# Changing a minibinder against an ATP-grasp domain-containing protein

The target is an ATP-grasp domain-containing protein from Fimbriiglobus ruber.

Target sequence: MESWTDTGEVRAGVRGGSPVFAKPLTETKSFVGCVVESEADLRLLQHLDDNLGVLAAEPVAFVSEWRYFVRRGRVVGLAHYKGEWSLAPDHDTVRRAVAAYVGAPAAYSLDYGVTADGRSLLVEANDAFALGPYGLDAVVYAEMLEDRWLELVGLPLA

Starting binder sequence: SEEERDAELERRAFYILIVLFKAFRKAEKEGDYKAFYEIVEKMAKISNKLDKLHKKRGYGGKPIPVDKLLPDKPVEDLEEFFKEN

Computed backbone of the complex, before any changes:
Amino acid sequence: MESWTDTGEVRAGVRGGSPVFAKPLTETKSFVGCVVESEADLRLLQHLDDNLGVLAAEPVAFVSEWRYFVRRGRVVGLAHYKGEWSLAPDHDTVRRAVAAYVGAPAAYSLDYGVTADGRSLLVEANDAFALGPYGLDAVVYAEMLEDRWLELVGLPLA
Amino acid sequence: SEEERDAELERRAFYILIVLFKAFRKAEKEGDYKAFYEIVEKMAKISNKLDKLHKKRGYGGKPIPVDKLLPDKPVEDLEEFFKEN
């Protein structure tokens, strides 16, 4: 199960015997995404603030990967980009992740993978300004890009 | 200096992006789909340049003061800017 959490919760989970894949929520390079499963791995995180937001995921193999495009808290597009096209993620799982993303950008994407046993797990979150228009209607892409850049500079959304 | 040059490029790129935002809305409203798709392609290109400059300057993902994005000199020729940058 993927979730948004913080480095303190990742450390607690690993010490409780639950290995995770952890990746920072922001595009800053606070640390490289890695599997955290031991005290040695925890040293990779020891210099980070306990409050730093992270995406925590199980170390898994995916049979398909899909990109969900999100604008103003709503999924506005979906694209298959890797693996088995007939195996799509559980849309309700993704919708709940969108609803749970406190402080989310006005426009972004969530990449979800499907495991061989049918679980739908978060691969990556990307800010809209880092996305190309691949797999998305040009109007929707333009609106996502506009929303995010205006937000970054503190200007009103259109 | 390189820092000053990058800051000015960032301000010019953002100014162009704002112009493109206005332009795509106009093209869509008027049904000029050839212009519309050309504008969207330019928006994607400028956004990619801004992303790289913001990461280089440490602004990625954080609010940016608008006054830091205003160019010192006006951007007079958008086609020349795209050719050079």
């Amino acid at each position: 199960m993927e979730s948004w959490t913080d480095t303190g919760e990742v450390r607690a989970g690993v010490r409780g015997g639950s290995p995770v894949f952890a990746k920072p929520l922001t595009e800053t390079k606070s640390f490289v995404g890695c599997v955290v499963e031991s005290e040695a791995d925890l040293r990779l995180l020891q210099h980070l603030d306990d409050n730093l937001g992270v995406l925590a995921a199980e170390p898994v193999a995916f049979v398909s990967e899909w990109r969900y495009f999100v604008r103003r808290g709503r999924v506005v597009g979906l694209a298959h980009y890797k693996g088995e096209w007939s195996l799509a993620p559980d849309h309700d799982t993704v919708r709940r992740a969108v609803a749970a993303y406190v402080g989310a950008p006005a426009a972004y994407s969530l990449d979800y993978g499907v495991t061989a046993d049918g679980r739908s797990l978060l691969v990556e979150a990307n800010d809209a300004f880092a996305l190309g228009p691949y797999g998305l209607d040009a109007v929707v892409y333009a609106e996502m890009l506009e929303d995010r850049w205006l937000e970054l500079v503190g200007l009103p959304l259109a | 200096s390189e820092e000053e040059r990058d800051a000015e490029l960032e301000r010019r790129a953002f100014y162009i992006l704002i112009v493109l935002f206005k332009a795509f809305r106009k093209a869509e409203k008027e049904g000029d789909y050839k212009a519309f798709y050309e504008i969207v392609e330019k928006m994607a290109k400028i956004s990619n340049k801004l992303d790289k400059l913001h990461k280089k300057r440490g602004y990625g993902g954080k609010p940016i003061p608008v006054d830091k994005l205003l160019p010192d000199k006006p951007v007079e020729d958008l086609e020349e800017f795209f050719k050079e940058n």

Every structure and binding outcome here comes from prediction rather than measurement.

Trial 1. L17→D replaces a leucine in the binder's first helix that rests against target W149. Once this change is made, the binder is predicted to grip the target more loosely than the parent sequence (the best design so far) does. No reliable bound arrangement emerges, probably because a charged aspartate is costly to bury against tryptophan. L17 stays.

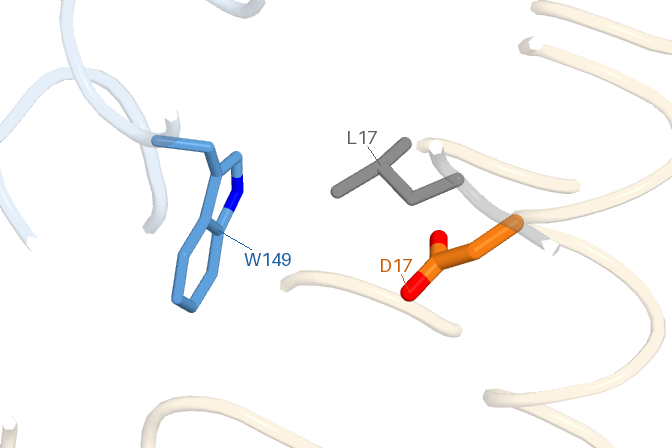
L17→D laid onto the parent's pose near target W149, with the old side chain gray, the new one orange and target residues blue. Each close-up shows one of several predicted models, with close polar atoms joined by dashes; a bond that most other predictions lack is treated as absent in the text.

Trial 2. P63→K changes a binder loop proline that grazes target L152. Under this change, predicted affinity moves upward. The lysine lightly brushes target E151 and L152, and may help through attraction to the glutamate or by freeing the loop's backbone. K63 is carried forward.

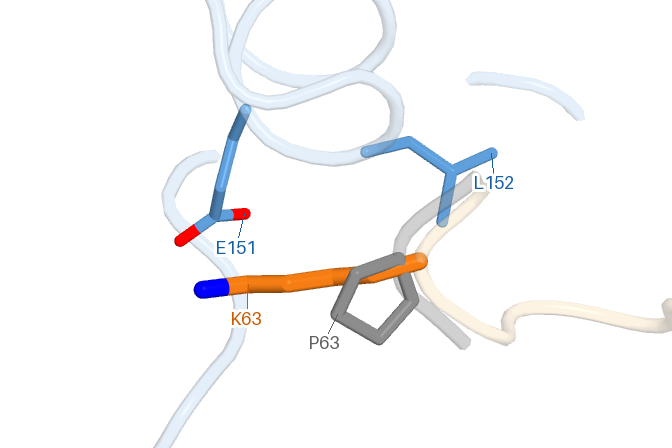
P63→K beside target E151 and L152.

Trial 3. G60→E puts an acidic side chain on a binder loop position with no lasting target contact. In this variant, the binder's modelled hold on the target is essentially unchanged. The glutamate finds no steady partner either, while binder A44 loses its contact with target P133. The change is not kept.

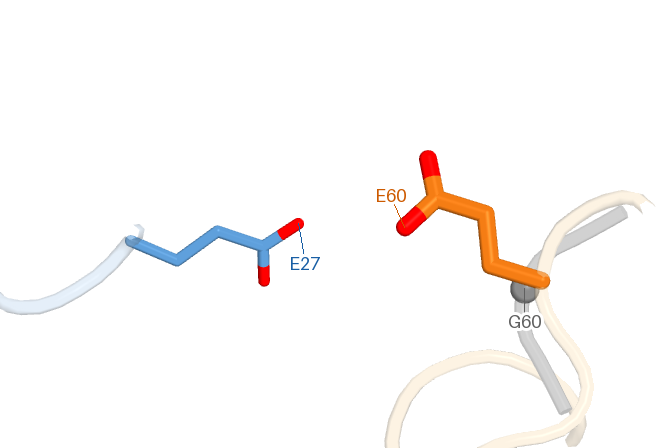
G60→E with target E27.

Trial 4. H54→Q replaces a histidine in the binder's second helix that lies against target W149. Predicted affinity after the change stands below that of the parent sequence. The variant cannot be placed on the target with confidence, so there are no new contacts to explain the drop. The parent sequence stands.

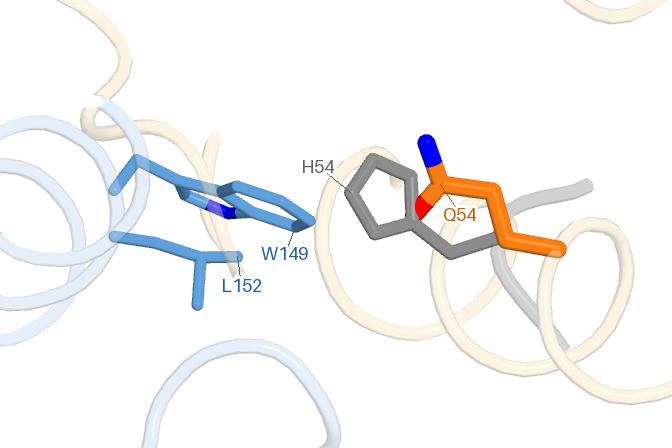
H54→Q laid onto the parent's pose, with target W149 and L152.

Trial 5. I18→L + Y37→E + G60→E alters the binder's first helix, second helix and loop. I18 skims target L150 and L155, Y37 leans on target A138, and G60 has no steady partner. Predicted affinity for the target after these changes: improved. L18 keeps the same light contacts, and neither glutamate engages the target steadily. The contacts do not explain the gain, and this trial alone cannot assign the credit. All three changes are carried forward.

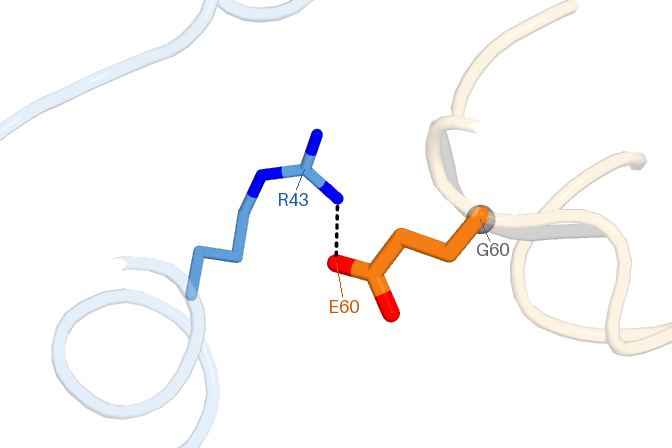
G60→E with target R43.

Trial 6. L17→S + S47→P + D51→E changes the binder's first two helices. L17 touches target W149, and D51 touches target F129. S47 sits against target L145 and W149 and hydrogen-bonds to W149 and the F129 backbone. It would seem that these changes leave predicted affinity far lower. No dependable pose is found. Proline may disrupt the helix as well as removing the serine's hydrogen bonds, and serine at 17 offers little nonpolar surface, but the effects cannot be separated. None is kept.

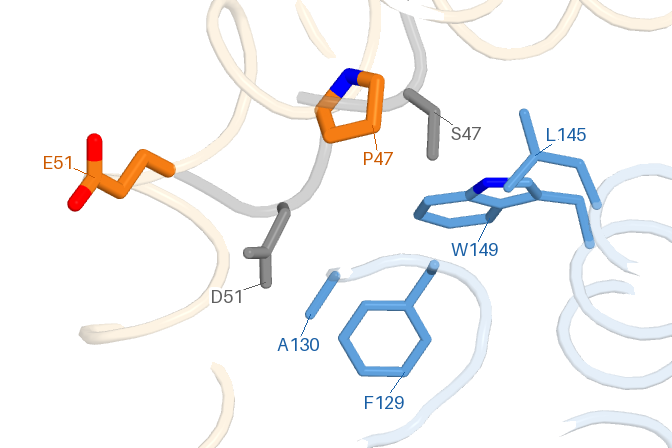
S47→P + D51→E laid onto the parent's pose, with target F129, A130, L145 and W149.

Trial 7. E60→G restores the binder's loop glycine, removing a glutamate with no steady target contact. With this change made, the binder is expected to grip more loosely than the parent sequence does. Glycine has no steady contact either. E60 thus appears useful alongside L18 and E37, although it was neutral in trial 3. Loop flexibility or overall charge might matter, but the contacts do not say. E60 stays.

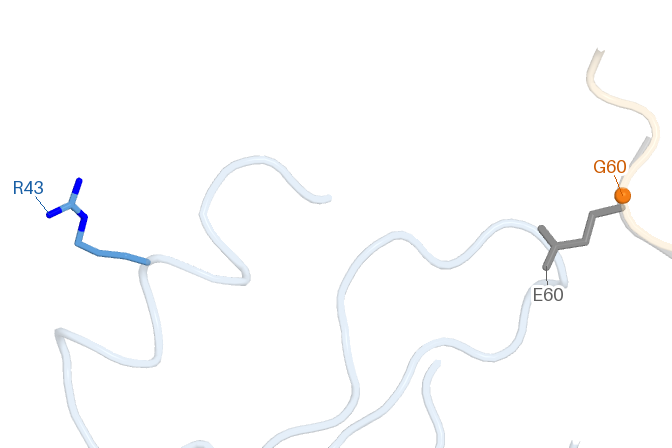
E60→G with target R43.

Trial 8. F14→Y + L50→S + E60→V spans the binder's first helix, second helix and loop. F14 lies against target W149 and V153, L50 also meets W149, and E60 has no regular partner. Under these changes, computed affinity moves sharply downward. The variant has no trustworthy pose. Making the surface that faces W149 more polar is a plausible cause, though losing E60 may contribute. The set is discarded.

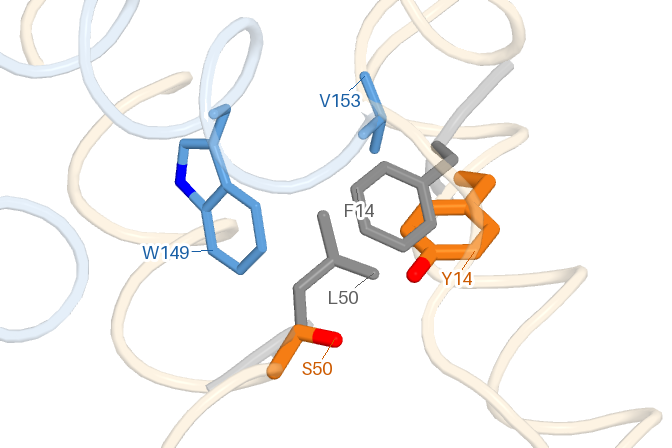
F14→Y + L50→S laid onto the parent's pose, with target W149 and V153.

Trial 9. F82→L changes a residue in the binder's third helix that has no persistent target contact in the parent sequence. In this variant, the predicted hold is about the same. The leucine also stays off the target, which may explain the indifference, although binder V66 picks up contact with target V153. F82 is retained.

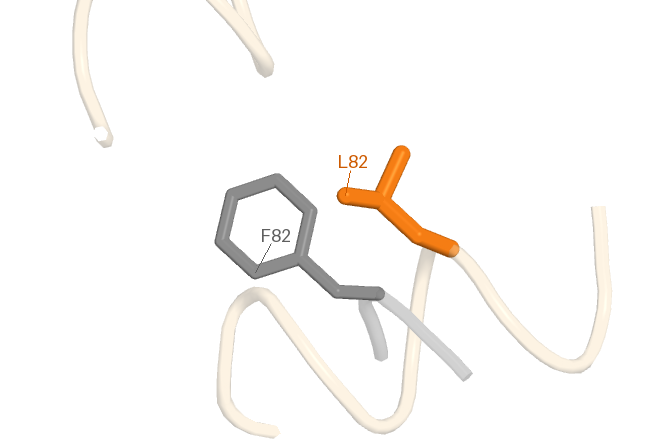
F82→L, with no target residue near enough to draw.

Trial 10. H54→Q comes up again, now in a parent sequence carrying L18, E37 and E60. The binder's histidine still rests on target W149. Predicted affinity after the change stands above that of the parent sequence. Glutamine lies against W149 too, so the contacts do not explain the gain. Comparison with trial 4 suggests that a change's effect can reverse with the surrounding sequence. Q54 is carried forward.

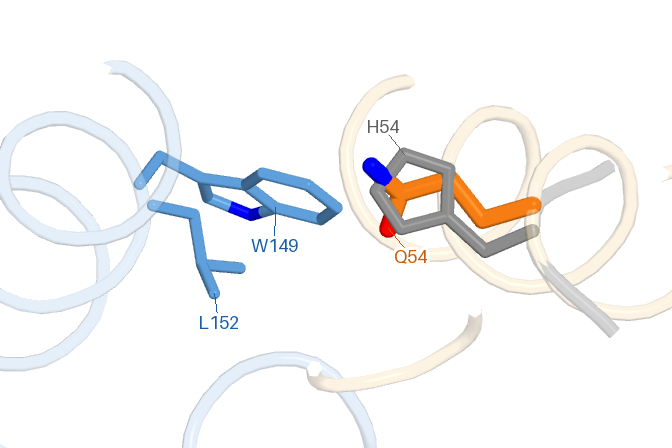
H54→Q with target W149 and L152.

Trial 11. F24→M replaces a ring in the binder's first helix that contacts target A142 and E146. Modelled affinity for the target after this change: reduced. Methionine keeps A142 but loses E146. Binder R25 also no longer sits near the like charge of target R71, which evidently does not compensate. A broad, rigid ring probably covers this part of the target helix better than a flexible chain. F24 stays.

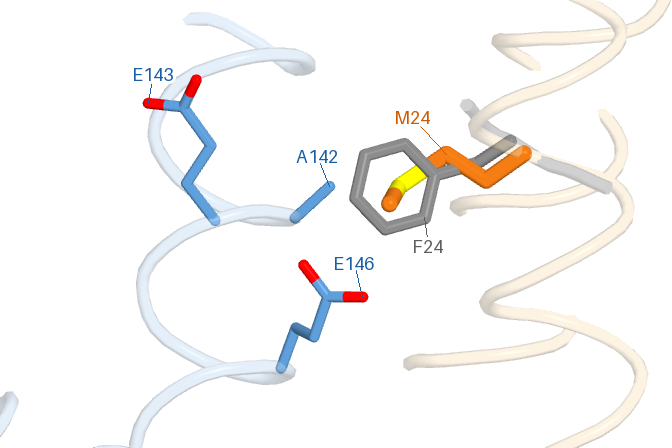
F24→M with target A142, E143 and E146.

Trial 12. A13→G + F36→V + N48→Q affects the binder's first two helices. A13 and N48 have no steady target contact, while F36 presses on target A138 and V139. These changes would seem to leave predicted affinity higher. G13 remains unengaged and V36 only brushes the old partners, but Q48 lies against target L131, hydrogen-bonds to its backbone and forms a backbone-to-backbone hydrogen bond with target F129. The pose shifts: binder F14 gains target F129, L152 and a backbone hydrogen bond to W149, while binder F21 loses target L150, F24 loses target E146, and R25 leaves the vicinity of target R71. Glutamine's longer reach may anchor the target loop, but no variant isolates it. All three changes are carried forward.

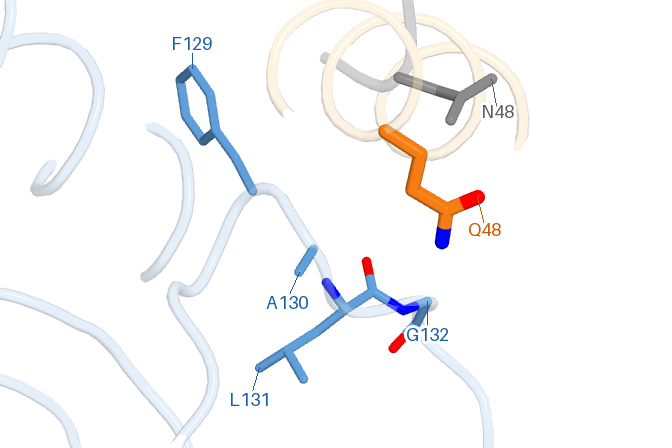
N48→Q with target F129, A130, L131 and G132.

Trial 13. V75→H replaces a valine in the binder's third helix that just reaches target L155. Once it is made, the binder is predicted to grip less tightly than the parent sequence does. Histidine settles against target Y134, and binder Q48 loses its hydrogen bond to the target L131 backbone. The new contact may come at the cost of a more useful one. V75 stays.

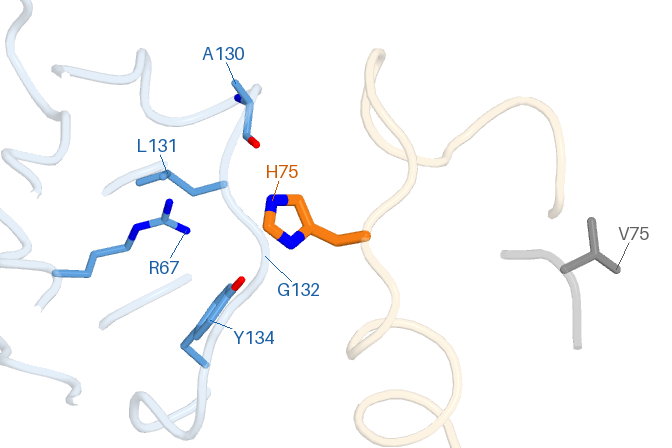
V75→H, with the parent laid onto the new pose, near target R67, A130, L131, G132 and Y134.

Trial 14. E37→V + L78→K + K83→R alters the binder's second and third helices. E37 grazes target A138, L78 rests on target L155, and K83 has no steady partner. Under these changes, predicted affinity moves far downward. The binder adopts a different pose, in which none of the new residues holds a target contact. Putting a charge where two leucines met is a likely cause, though it is not tested alone. None is kept.

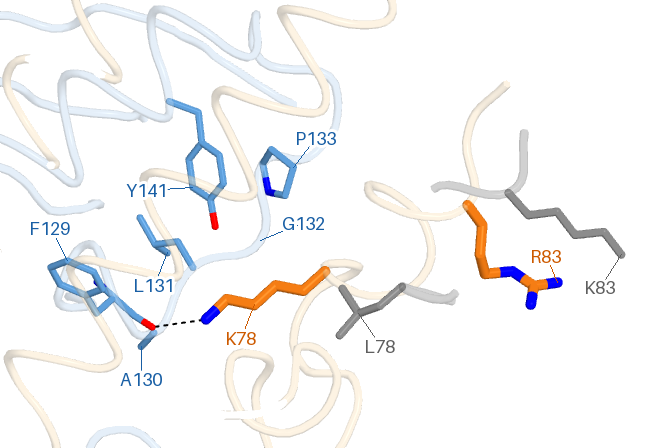
L78→K + K83→R, with the parent laid onto the new pose, near target F129 through P133 and Y141.

Trial 15. E37→D + K55→R + P65→K changes residues in the binder's second helix and loop that lightly touch target A138, A130 and V153, respectively. In this variant, the computed hold is about unchanged. D37 still grazes A138, while R55 and K65 have no steady partners. Binder F82, which in this parent sequence lies against target E146, W149 and L150, loses those contacts, suggesting that they are dispensable or that their loss is offset. The changes are not adopted.

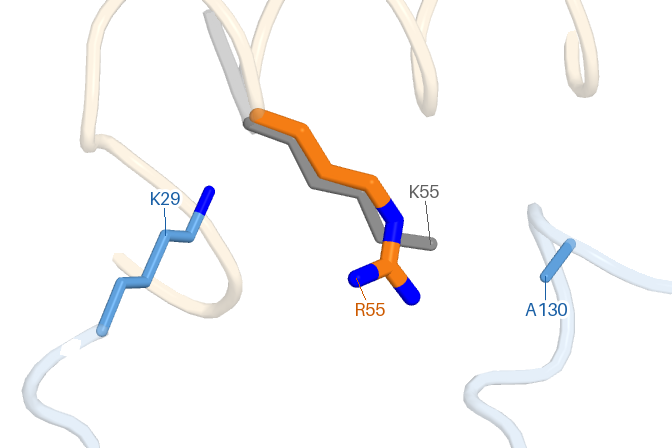
K55→R with target K29 and A130.

The best design overall comes from trial 12 and carries A13→G + I18→L + F36→V + Y37→E + N48→Q + H54→Q + G60→E + P63→K. It is predicted to bind far better than the starting design, and its interface is modelled with confidence.

Final binder sequence: SEEERDAELERRGFYILLVLFKAFRKAEKEGDYKAVEEIVEKMAKISQKLDKLQKKRGYEGKKIPVDKLLPDKPVEDLEEFFKEN

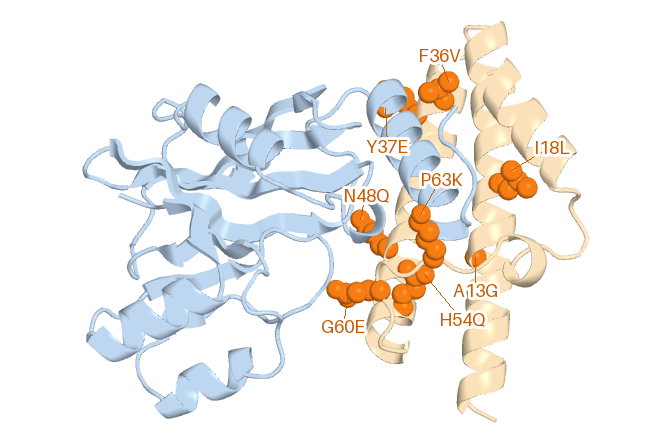
The final complex, with the target pale blue, the binder pale orange and side chains that differ from the start as orange spheres.

The predictions favor a binder that covers target F129, L145, W149 and their neighbors with nonpolar side chains. The binder's first helix supplies aromatic F14, F21 and F24 with leucines at 17 and 18, and its second adds V40, M43, L50 and the small A44 and S47. Binder V66, L69, L70 and L78 extend this cover across target W149, V153 and L155.

Around that core, the favored design has a salt bridge from R25 to target E146, hydrogen bonds from Q48 to the target backbone at F129 and L131, and backbone pairing of I64 and V66 with target L152 and V153. The predictions also favor lysine at binder position 63 and, depending on the surrounding sequence, glutamate at 60 and glutamine at 54. They disfavor aspartate at 17, methionine at 24 and histidine at 75. Proline at 47, serine at 17 or 50, and lysine at 78 also look worth avoiding, though the evidence against them comes only from combined changes.